A two-helix minibinder against a ferritin-like protein

An arginine stood near the middle of the site, on a helix lined with other arginines and lysines. It belonged to our target, a ferritin-like domain-containing protein from Acidobacteriota. Every structure and outcome here came from computation, and none from a binding measurement.

The target sequence was: MSVTTARALLMDELKNIYSAEKQAVRAYPRLTKAADSGELREAMQEHLEQTQAQVERLERVFERLDARASGKTCEGMRGLLEEAATQAQQIDGGPVRDAALIGALQRIEHYEIAAYGTAATMASLMGEPEIKDLLGQSLQEEKDADEKLTQVAESVNRDALAAGEGMEEEAEEEEQPASRSRRRKAA

The starting binder was: SDEEALEDFINSVEDALDSFELFLKVYFELSDGPLSEEDKQEIRDLGKYFVEDLEEAIDFYVNYLQ

In silico complex, binder last:
């Protein structure tokens, strides 16, 4: 790797984002199937379409830089997607899994917010306003997606908490039918 | 430069291998039973991503040789 100039660093960042977006496009359909909340599924389906458009937008960025679109494997995104998939596999379906998925997806969005923000700032400082605007559009889409997930999380997390409380109440009733207040010795 | 072209080729091969691995993993997971039409479409979509990545790698290879 010969990243010795600001332009080379921007190119390296763009190649990483390109890899990250292509990885996300491939992984999102199966992650979406793991979501039980209709609101979460809808948000994920909408964002997949945005991500596909973001891949095409990056190809336009590369064209404006007189470069061929090329990915450089983004290990950060690979790890984030792998963790999301692992949680989807290990947690039983329902609102608890949905809550875990939202957390994993928001980490992905914040990774992309940082990446696009860095790249857009570099493009601006290098006198590339058209590239800055293209990257800024994708940056705003990631911010909006993160905000949408926070909104979905409010109801999903409430449902996850309620599901846990119901299971705890059932276990207490089976083990000890008598009142559980200050009477630890009651039978 | 020749070094950059080689790097682009190697990276595109890695990308194709990643998409192929995902394609195979999903195919074998779904093939445990009868494939629905939705399953078949998912397999086709993943296969398409792999073919696109492979075509990109071939294109970089040709440009590297020129």
């Amino acid at each position: 790797m010969s990243v010795t100039t600001a332009r080379a660093l921007l190119m390296d960042e763009l190649k990483n984002i390109y890899s990250a977006e292509k990885q996300a496009v491939r992984a999102y359909p199966r992650l979406t199937k793991a979501a039980d909340s209709g609101e979460l599924r809808e948000a994920m389906q909408e964002h997949l379409e945005q991500t596909q458009a973001q891949v095409e937008r990056l190809e336009r960025v590369f064209e404006r830089l007189d470069a061929r679109a090329s990915g450089k494997t983004c290990e950060g995104m690979r790890g984030l997607l792998e963790e999301a998939a692992t949680q989807a596999q290990q947690i039983d379906g329902g609102p608890v899994r949905d809550a875990a998925l939202i957390g994993a997806l928001q980490r992905i969005e914040h990774y992309e917010i940082a990446a696009y923000g860095t790249a857009a700032t570099m493009a601006s400082l290098m006198g590339e306003p058209e590239i800055k605007d293209l990257l800024g559009q994708s940056l705003q889409e990631e911010k909006d997606a993160d905000e949408k997930l926070t909104q979905v999380a409010e109801s999903v997390n409430r449902d996850a908490l309620a599901a846990g409380e119901g299971m705890e109440e059932e276990a207490e009733e089976e083990e000890q039918p008598a009142s559980r207040s200050r009477r630890r010795k009651a039978a | 430069s020749d070094e950059e072209a080689l790097e682009d080729f190697i990276n595109s091969v890695e990308d194709a291998l990643d998409s192929f691995e995902l394609f195979l993993k999903v195919y074998f997971e779904l093939s445990d039973g009868p494939l629905s039409e939705e399953d078949k479409q998912e397999i086709r979509d993943l296969g398409k991503y792999f073919v696109e990545d492979l075509e990109e790698a071939i294109d970089f290879y040709v440009n590297y040789l020129q």

That arginine was the target's Arg26, with Lys22 and Arg30 on either side. The binder faced them with two helices rich in acidic residues. Each variant was made from the best design up to that point, the parent sequence, and compared with it. All substitutions were in the binder.

We began with Ser19Gln, in the first helix, where the serine rested against the target's Arg26. The modelled interface improved, and this became the parent sequence. The glutamine hydrogen-bonded to Arg26 and lay against target Lys22 and Gln23, probably helped by its longer reach. The whole pose also shifted: binder Asp15 traded its salt bridges to Lys22 and Arg26 for a hydrogen bond to the target's own Ser19.

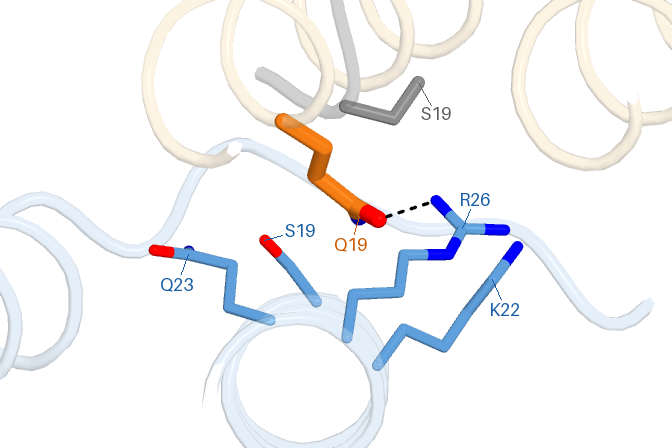
Ser19Gln, with the old binder laid onto the new pose, shows the old side chain in gray, the new one in orange, and target Ser19, Lys22, Gln23 and Arg26 in blue. These views use one predicted model apiece and draw its polar contacts as dashes; the description keeps to bonds found in a majority of the models.

Val26Ile/Asp53Glu lengthened a side chain on each helix. The valine had touched target Arg30 and Ala85, while the aspartate paired with Lys22 and Arg26. Again the modelled interface improved, and both substitutions were kept. The isoleucine settled against target Ala27, Leu81 and Ala85, and the glutamate retained only the Lys22 bridge. Better filling of a nonpolar patch was a plausible cause, though neither substitution was tested alone.

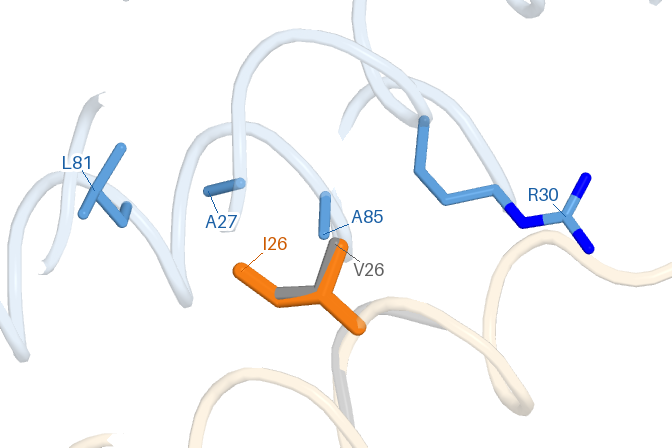
Val26Ile is shown with target Ala27, Arg30, Leu81 and Ala85.

Next came Asn11Thr/Leu22Glu/Ala57Glu. The asparagine had grazed target Gly71 and Lys72, the leucine lay against Gln23, Arg78 and Leu81, and the alanine just reached Arg68. The modelled interface deteriorated sharply, and the variant was dropped. No pose could be predicted with confidence. Putting a charge where leucine had met a nonpolar neighbour may have been costly, but the three effects could not be separated.

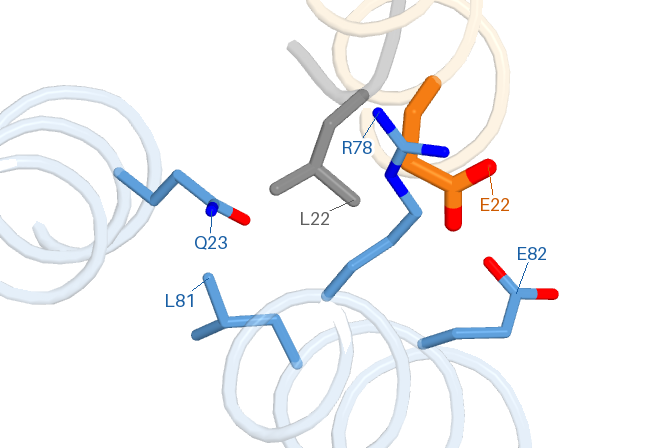
Leu22Glu is shown with target Gln23, Arg78, Leu81 and Glu82.

Asp18Asn removed the charge from a residue that hydrogen-bonded to target Thr73 and made a backbone hydrogen bond with Arg78. The modelled interface held steady, so the parent sequence stayed. Asparagine still touched Thr73 and hydrogen-bonded to Gln23 and Arg78, suggesting that a neutral polar group served about as well.

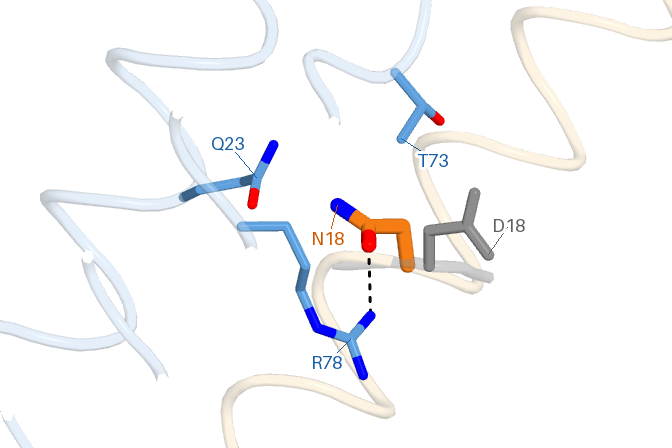
Asp18Asn is shown with target Gln23, Thr73 and Arg78.

Glu7Lys reversed a charge early in the first helix, at a residue with no lasting target contact. This left the modelled interface essentially unchanged and was not kept. The lysine found no partner either, which probably explained the indifference.

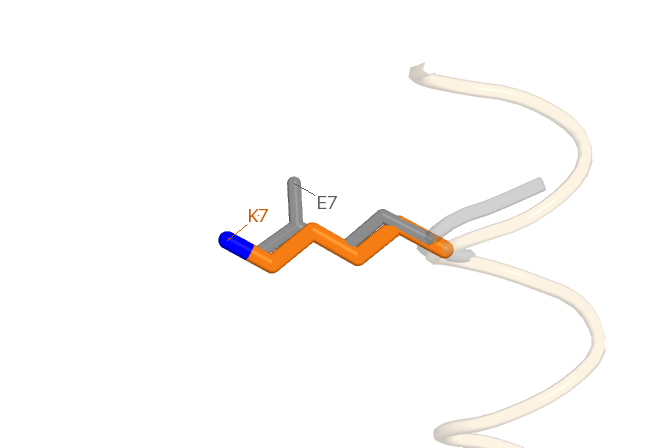
Glu7Lys is shown with no target residue near enough to draw.

Asn11Glu/Tyr27Phe/Glu29Lys spanned much of the first helix. The asparagine sat at the edge of the target's Gly71 and Lys72, the tyrosine leaned on Arg30, and the glutamate touched Ala85 and Gln89 and hydrogen-bonded to Thr86. The modelled interface improved, giving a new parent sequence. Binder Glu11 formed a salt bridge with target Lys15 and lay against Lys72, while the phenylalanine and lysine largely repeated the old contacts. Binder Glu42 also paired with Arg30. The Lys15 bridge looked the likeliest benefit, although this variant could not establish that.

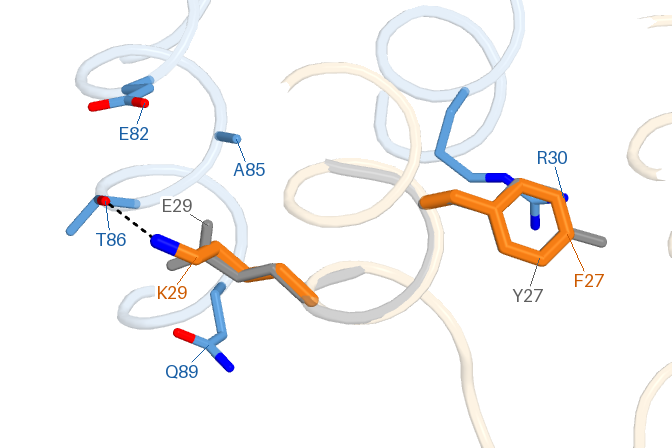
Glu29Lys and Tyr27Phe are shown with target Arg30, Glu82, Ala85, Thr86 and Gln89.

Glu11Arg then reversed the charge of the residue paired with target Lys15. The modelled interface deteriorated badly, and glutamate was retained. The arginine only brushed Gly71, while binder Asp8 lost its own bridge to Lys15 and binder Asp15 lost its hydrogen bond to target Ser19. Repulsion by the nearby lysines, or simply the missing acid, could have loosened this end of the helix.

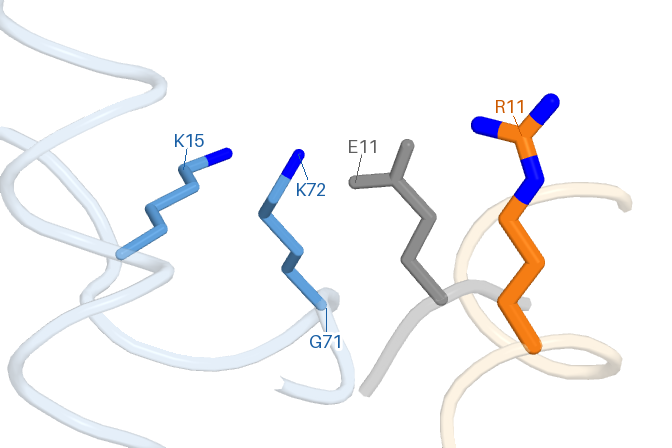
Glu11Arg is shown with target Lys15, Gly71 and Lys72.

Glu21Val replaced a glutamate that formed a salt bridge with target Arg78. There was little change in the modelled interface, and the parent sequence stood. Valine made no steady contact, but binder Asp18 took up a bridge to Arg78 and may have compensated.

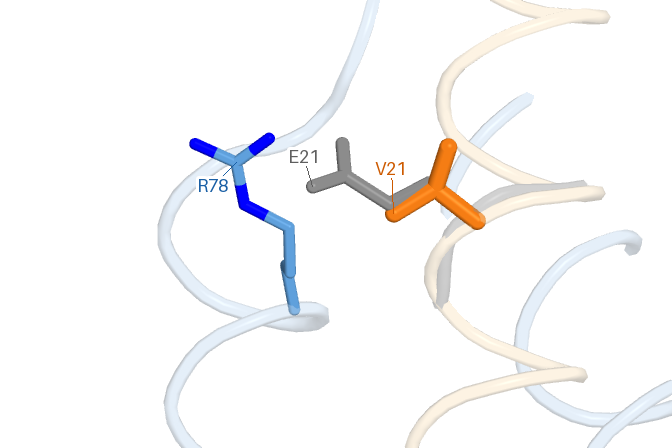
Glu21Val is shown with target Arg78.

Lys29Glu restored the starting residue where lysine touched target Ala85 and Gln89 and hydrogen-bonded to Thr86. The modelled interface stayed level, and lysine remained. Glutamate made much the same contacts, so the sign of the charge seemed unimportant here. The earlier three-part gain therefore probably came from position 11 or 27.

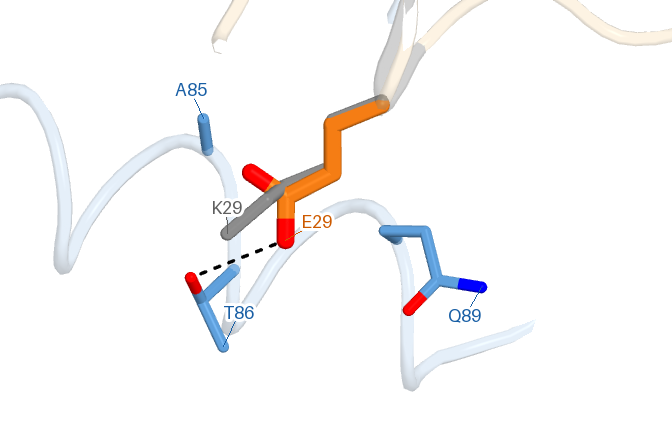
Lys29Glu is shown with target Ala85, Thr86 and Gln89.

Glu11Ile put a branched, nonpolar side chain in place of the glutamate that engaged target Lys15 and Lys72. A large deterioration of the modelled interface followed, and the variant was set aside. Like arginine, isoleucine only skimmed Gly71, and the same contacts of binder Asp8 and Asp15 disappeared. Since isoleucine carries no charge, loss of the acid explained both results better than repulsion alone.

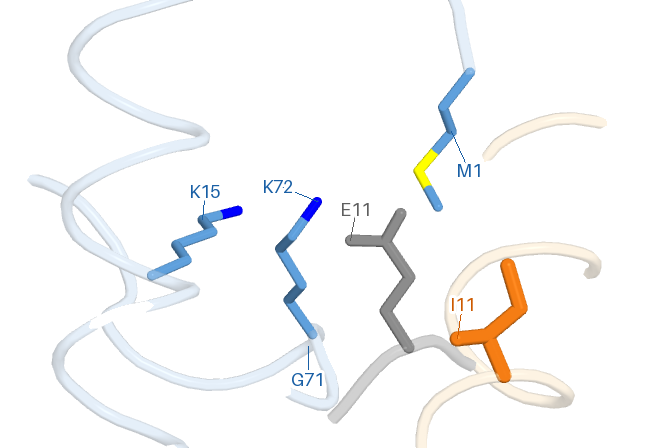
Glu11Ile is shown with target Met1, Lys15, Gly71 and Lys72.

Asp15Tyr/Phe27Trp introduced bulkier residues. The aspartate had hydrogen-bonded to target Ser19 and nestled against Gly71 and Lys72, and the phenylalanine rested on Arg30. The modelled interface deteriorated greatly, so neither was kept. Tryptophan still met Arg30, but tyrosine lay against Lys72 and Thr73 without the Ser19 bond, and binder Asp8 and Glu11 both lost Lys15. The nearby losses pointed toward the tyrosine without ruling out the tryptophan.

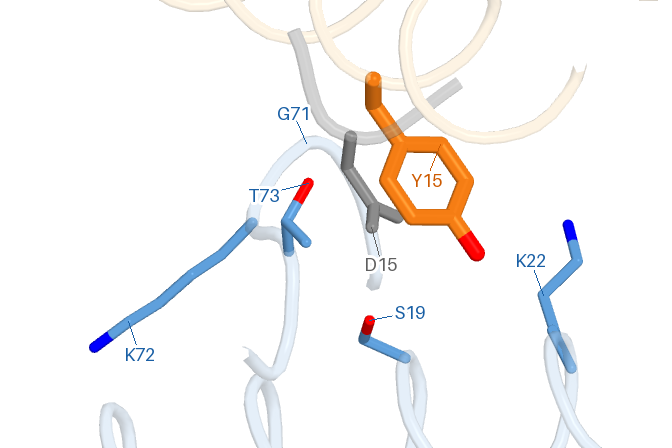
Asp15Tyr is shown with target Ser19, Lys22, Gly71, Lys72 and Thr73.

Tyr49Val, in the second helix, removed a ring that lay against target Arg26. The modelled interface improved, and this became the parent sequence. Valine hardly reached the arginine, yet binder Glu53 gained a salt bridge to it, Glu56 paired with target Arg68, and Gln19 came against target Gln23. The smaller side chain may have left room for these neighbours to settle.

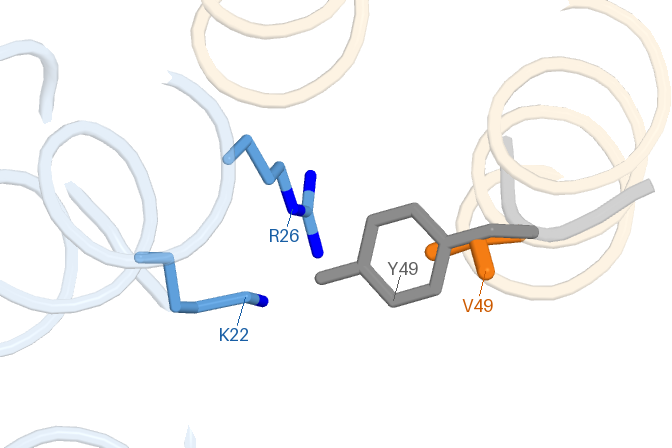
Tyr49Val is shown with target Lys22 and Arg26.

In Lys25Gln/Phe27Asn/Lys29Arg, the first lysine had sat close to the like charge of target Arg78, the phenylalanine on Arg30, and the second lysine against Ala85, Thr86 and Gln89. The modelled interface deteriorated markedly, and the parent sequence was retained. Glutamine barely reached Arg78 and Glu82, asparagine hydrogen-bonded to Arg30, and arginine bonded to Thr86 and the backbone of Glu82. Meanwhile binder Leu22, Ile26 and Leu30 lost contact with target Glu82, Leu81 and Ala85, respectively. The new hydrogen bonds apparently could not repay that lost packing, whichever substitution caused it.

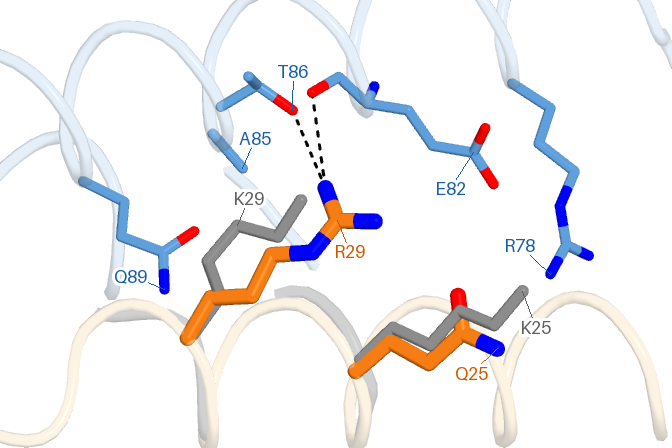
Lys29Arg and Lys25Gln are shown with target Arg78, Glu82, Ala85, Thr86 and Gln89.

Asp15Gln/Glu53Asp/Ala57Gln changed the aspartate bonded to target Ser19, the glutamate bridging Lys22 and Arg26, and the alanine near Arg68. Here the modelled interface deteriorated severely, and all three were discarded. The new residues looked well placed: binder Gln15 bonded to Ser19 and the Gly71 backbone, Asp53 kept both bridges, and Gln57 bonded to Arg68. However, binder Asp8 and Glu11 lost Lys15, and Ser12 lost Arg68. The echo of the tyrosine variant suggested, without proof, that Asp15 helped position this end of the helix.

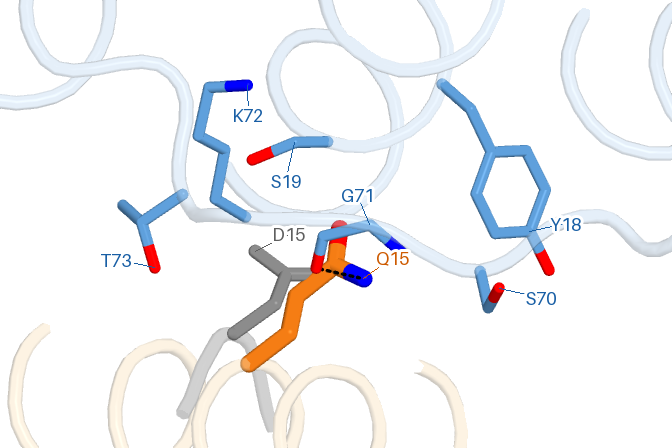
Asp15Gln is shown with target Tyr18, Ser19, Ser70, Gly71, Lys72 and Thr73.

Glu4Leu/Asp39Leu/Leu46Ile altered a glutamate with no steady contact, an aspartate bridging target Arg30 and Lys33, and a leucine against Arg26. The modelled interface deteriorated, though less steeply, and the variant was not kept. Binder Leu39 only grazed Arg30, and neither Leu4 nor Ile46 held a contact. The missing salt bridges, the missing Arg26 packing, or both could have been responsible.

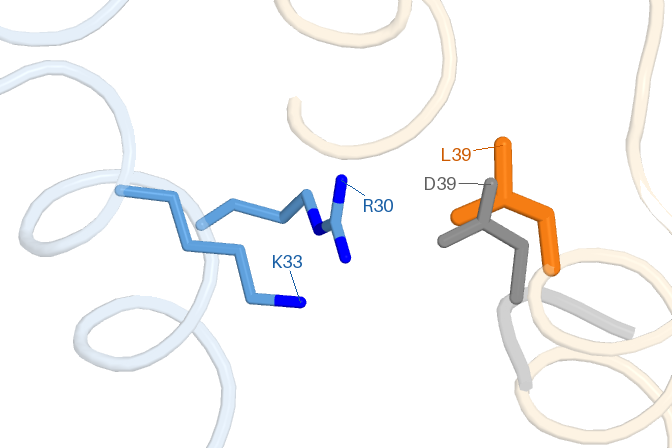
Asp39Leu is shown with target Arg30 and Lys33.

Asp18Glu lengthened the acid that bonded to target Thr73 and Arg78 and sat near the like charge of Glu75. The modelled interface was about the same, and aspartate stayed. Glutamate gained a salt bridge to Arg78 but gave up the Thr73 hydrogen bond, perhaps an even trade.

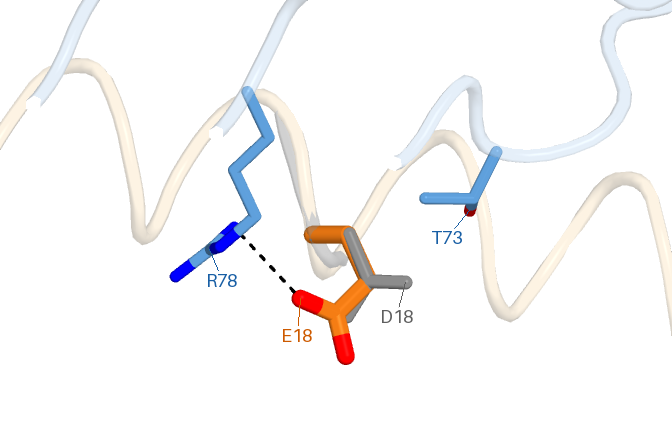
Asp18Glu is shown with target Thr73 and Arg78.

Phe23Met/Phe27Val replaced a ring that scarcely met target Arg26 and another that rested on Arg30. The modelled interface neither improved nor deteriorated appreciably, leaving the parent sequence in place. Methionine lay against Arg26 and Ala27, and valine still touched Arg30, while binder Ile26, Leu30 and Leu46 lost some packing. In this combination, neither ring seemed essential.

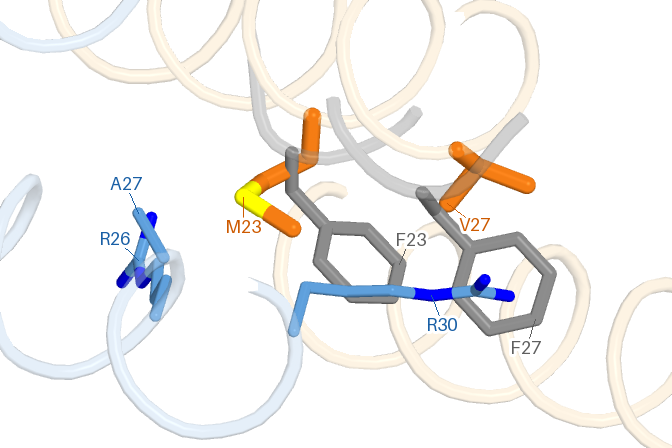
Phe23Met and Phe27Val are shown with target Arg26, Ala27 and Arg30.

The best design overall was thus the one carrying Asn11Glu/Ser19Gln/Val26Ile/Tyr27Phe/Glu29Lys/Tyr49Val/Asp53Glu. Its modelled interface was greatly improved over the start and was predicted with confidence.

Its sequence was: SDEEALEDFIESVEDALDQFELFLKIFFKLSDGPLSEEDKQEIRDLGKVFVEELEEAIDFYVNYLQ

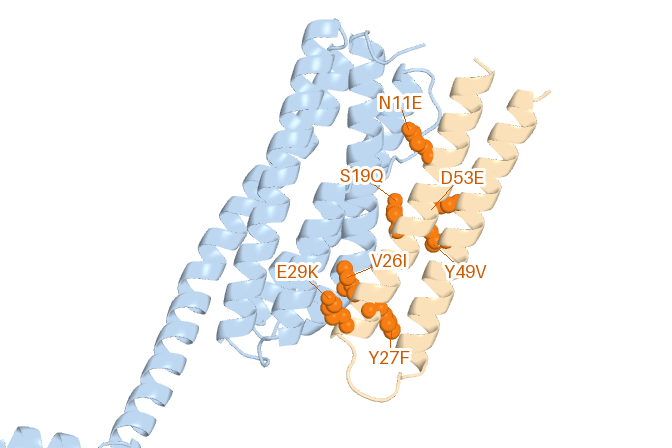
The whole final complex is shown with the target in pale blue, the binder in pale orange, and side chains that differ from the start as orange spheres.

So what did this target want? The predictions favored acids facing its basic residues, most clearly binder Glu11, which joined Asp8 at target Lys15, with Asp15 alongside bonding to target Ser19. On the second helix, the favored design paired Asp39 and Glu42 with target Arg30, Glu53 with Lys22 and Arg26, and Glu56 with Arg68. Near target Arg26, the predictions preferred glutamine to serine at binder position 19, and valine to tyrosine at 49. They also favored keeping the nonpolar Leu22, Ile26 and Leu30 against the patch around target Leu81 and Ala85, although none was tested alone.

Binder positions 7, 18, 21 and 29 tolerated the single substitutions tried. The predictions argued against arginine or isoleucine at 11 and, less certainly, against replacing Asp15 or Asp39, charging position 22, or making position 27 small and polar. Above all, they favored keeping the acids on target Lys15 and the nonpolar packing intact over adding new hydrogen bonds at their expense.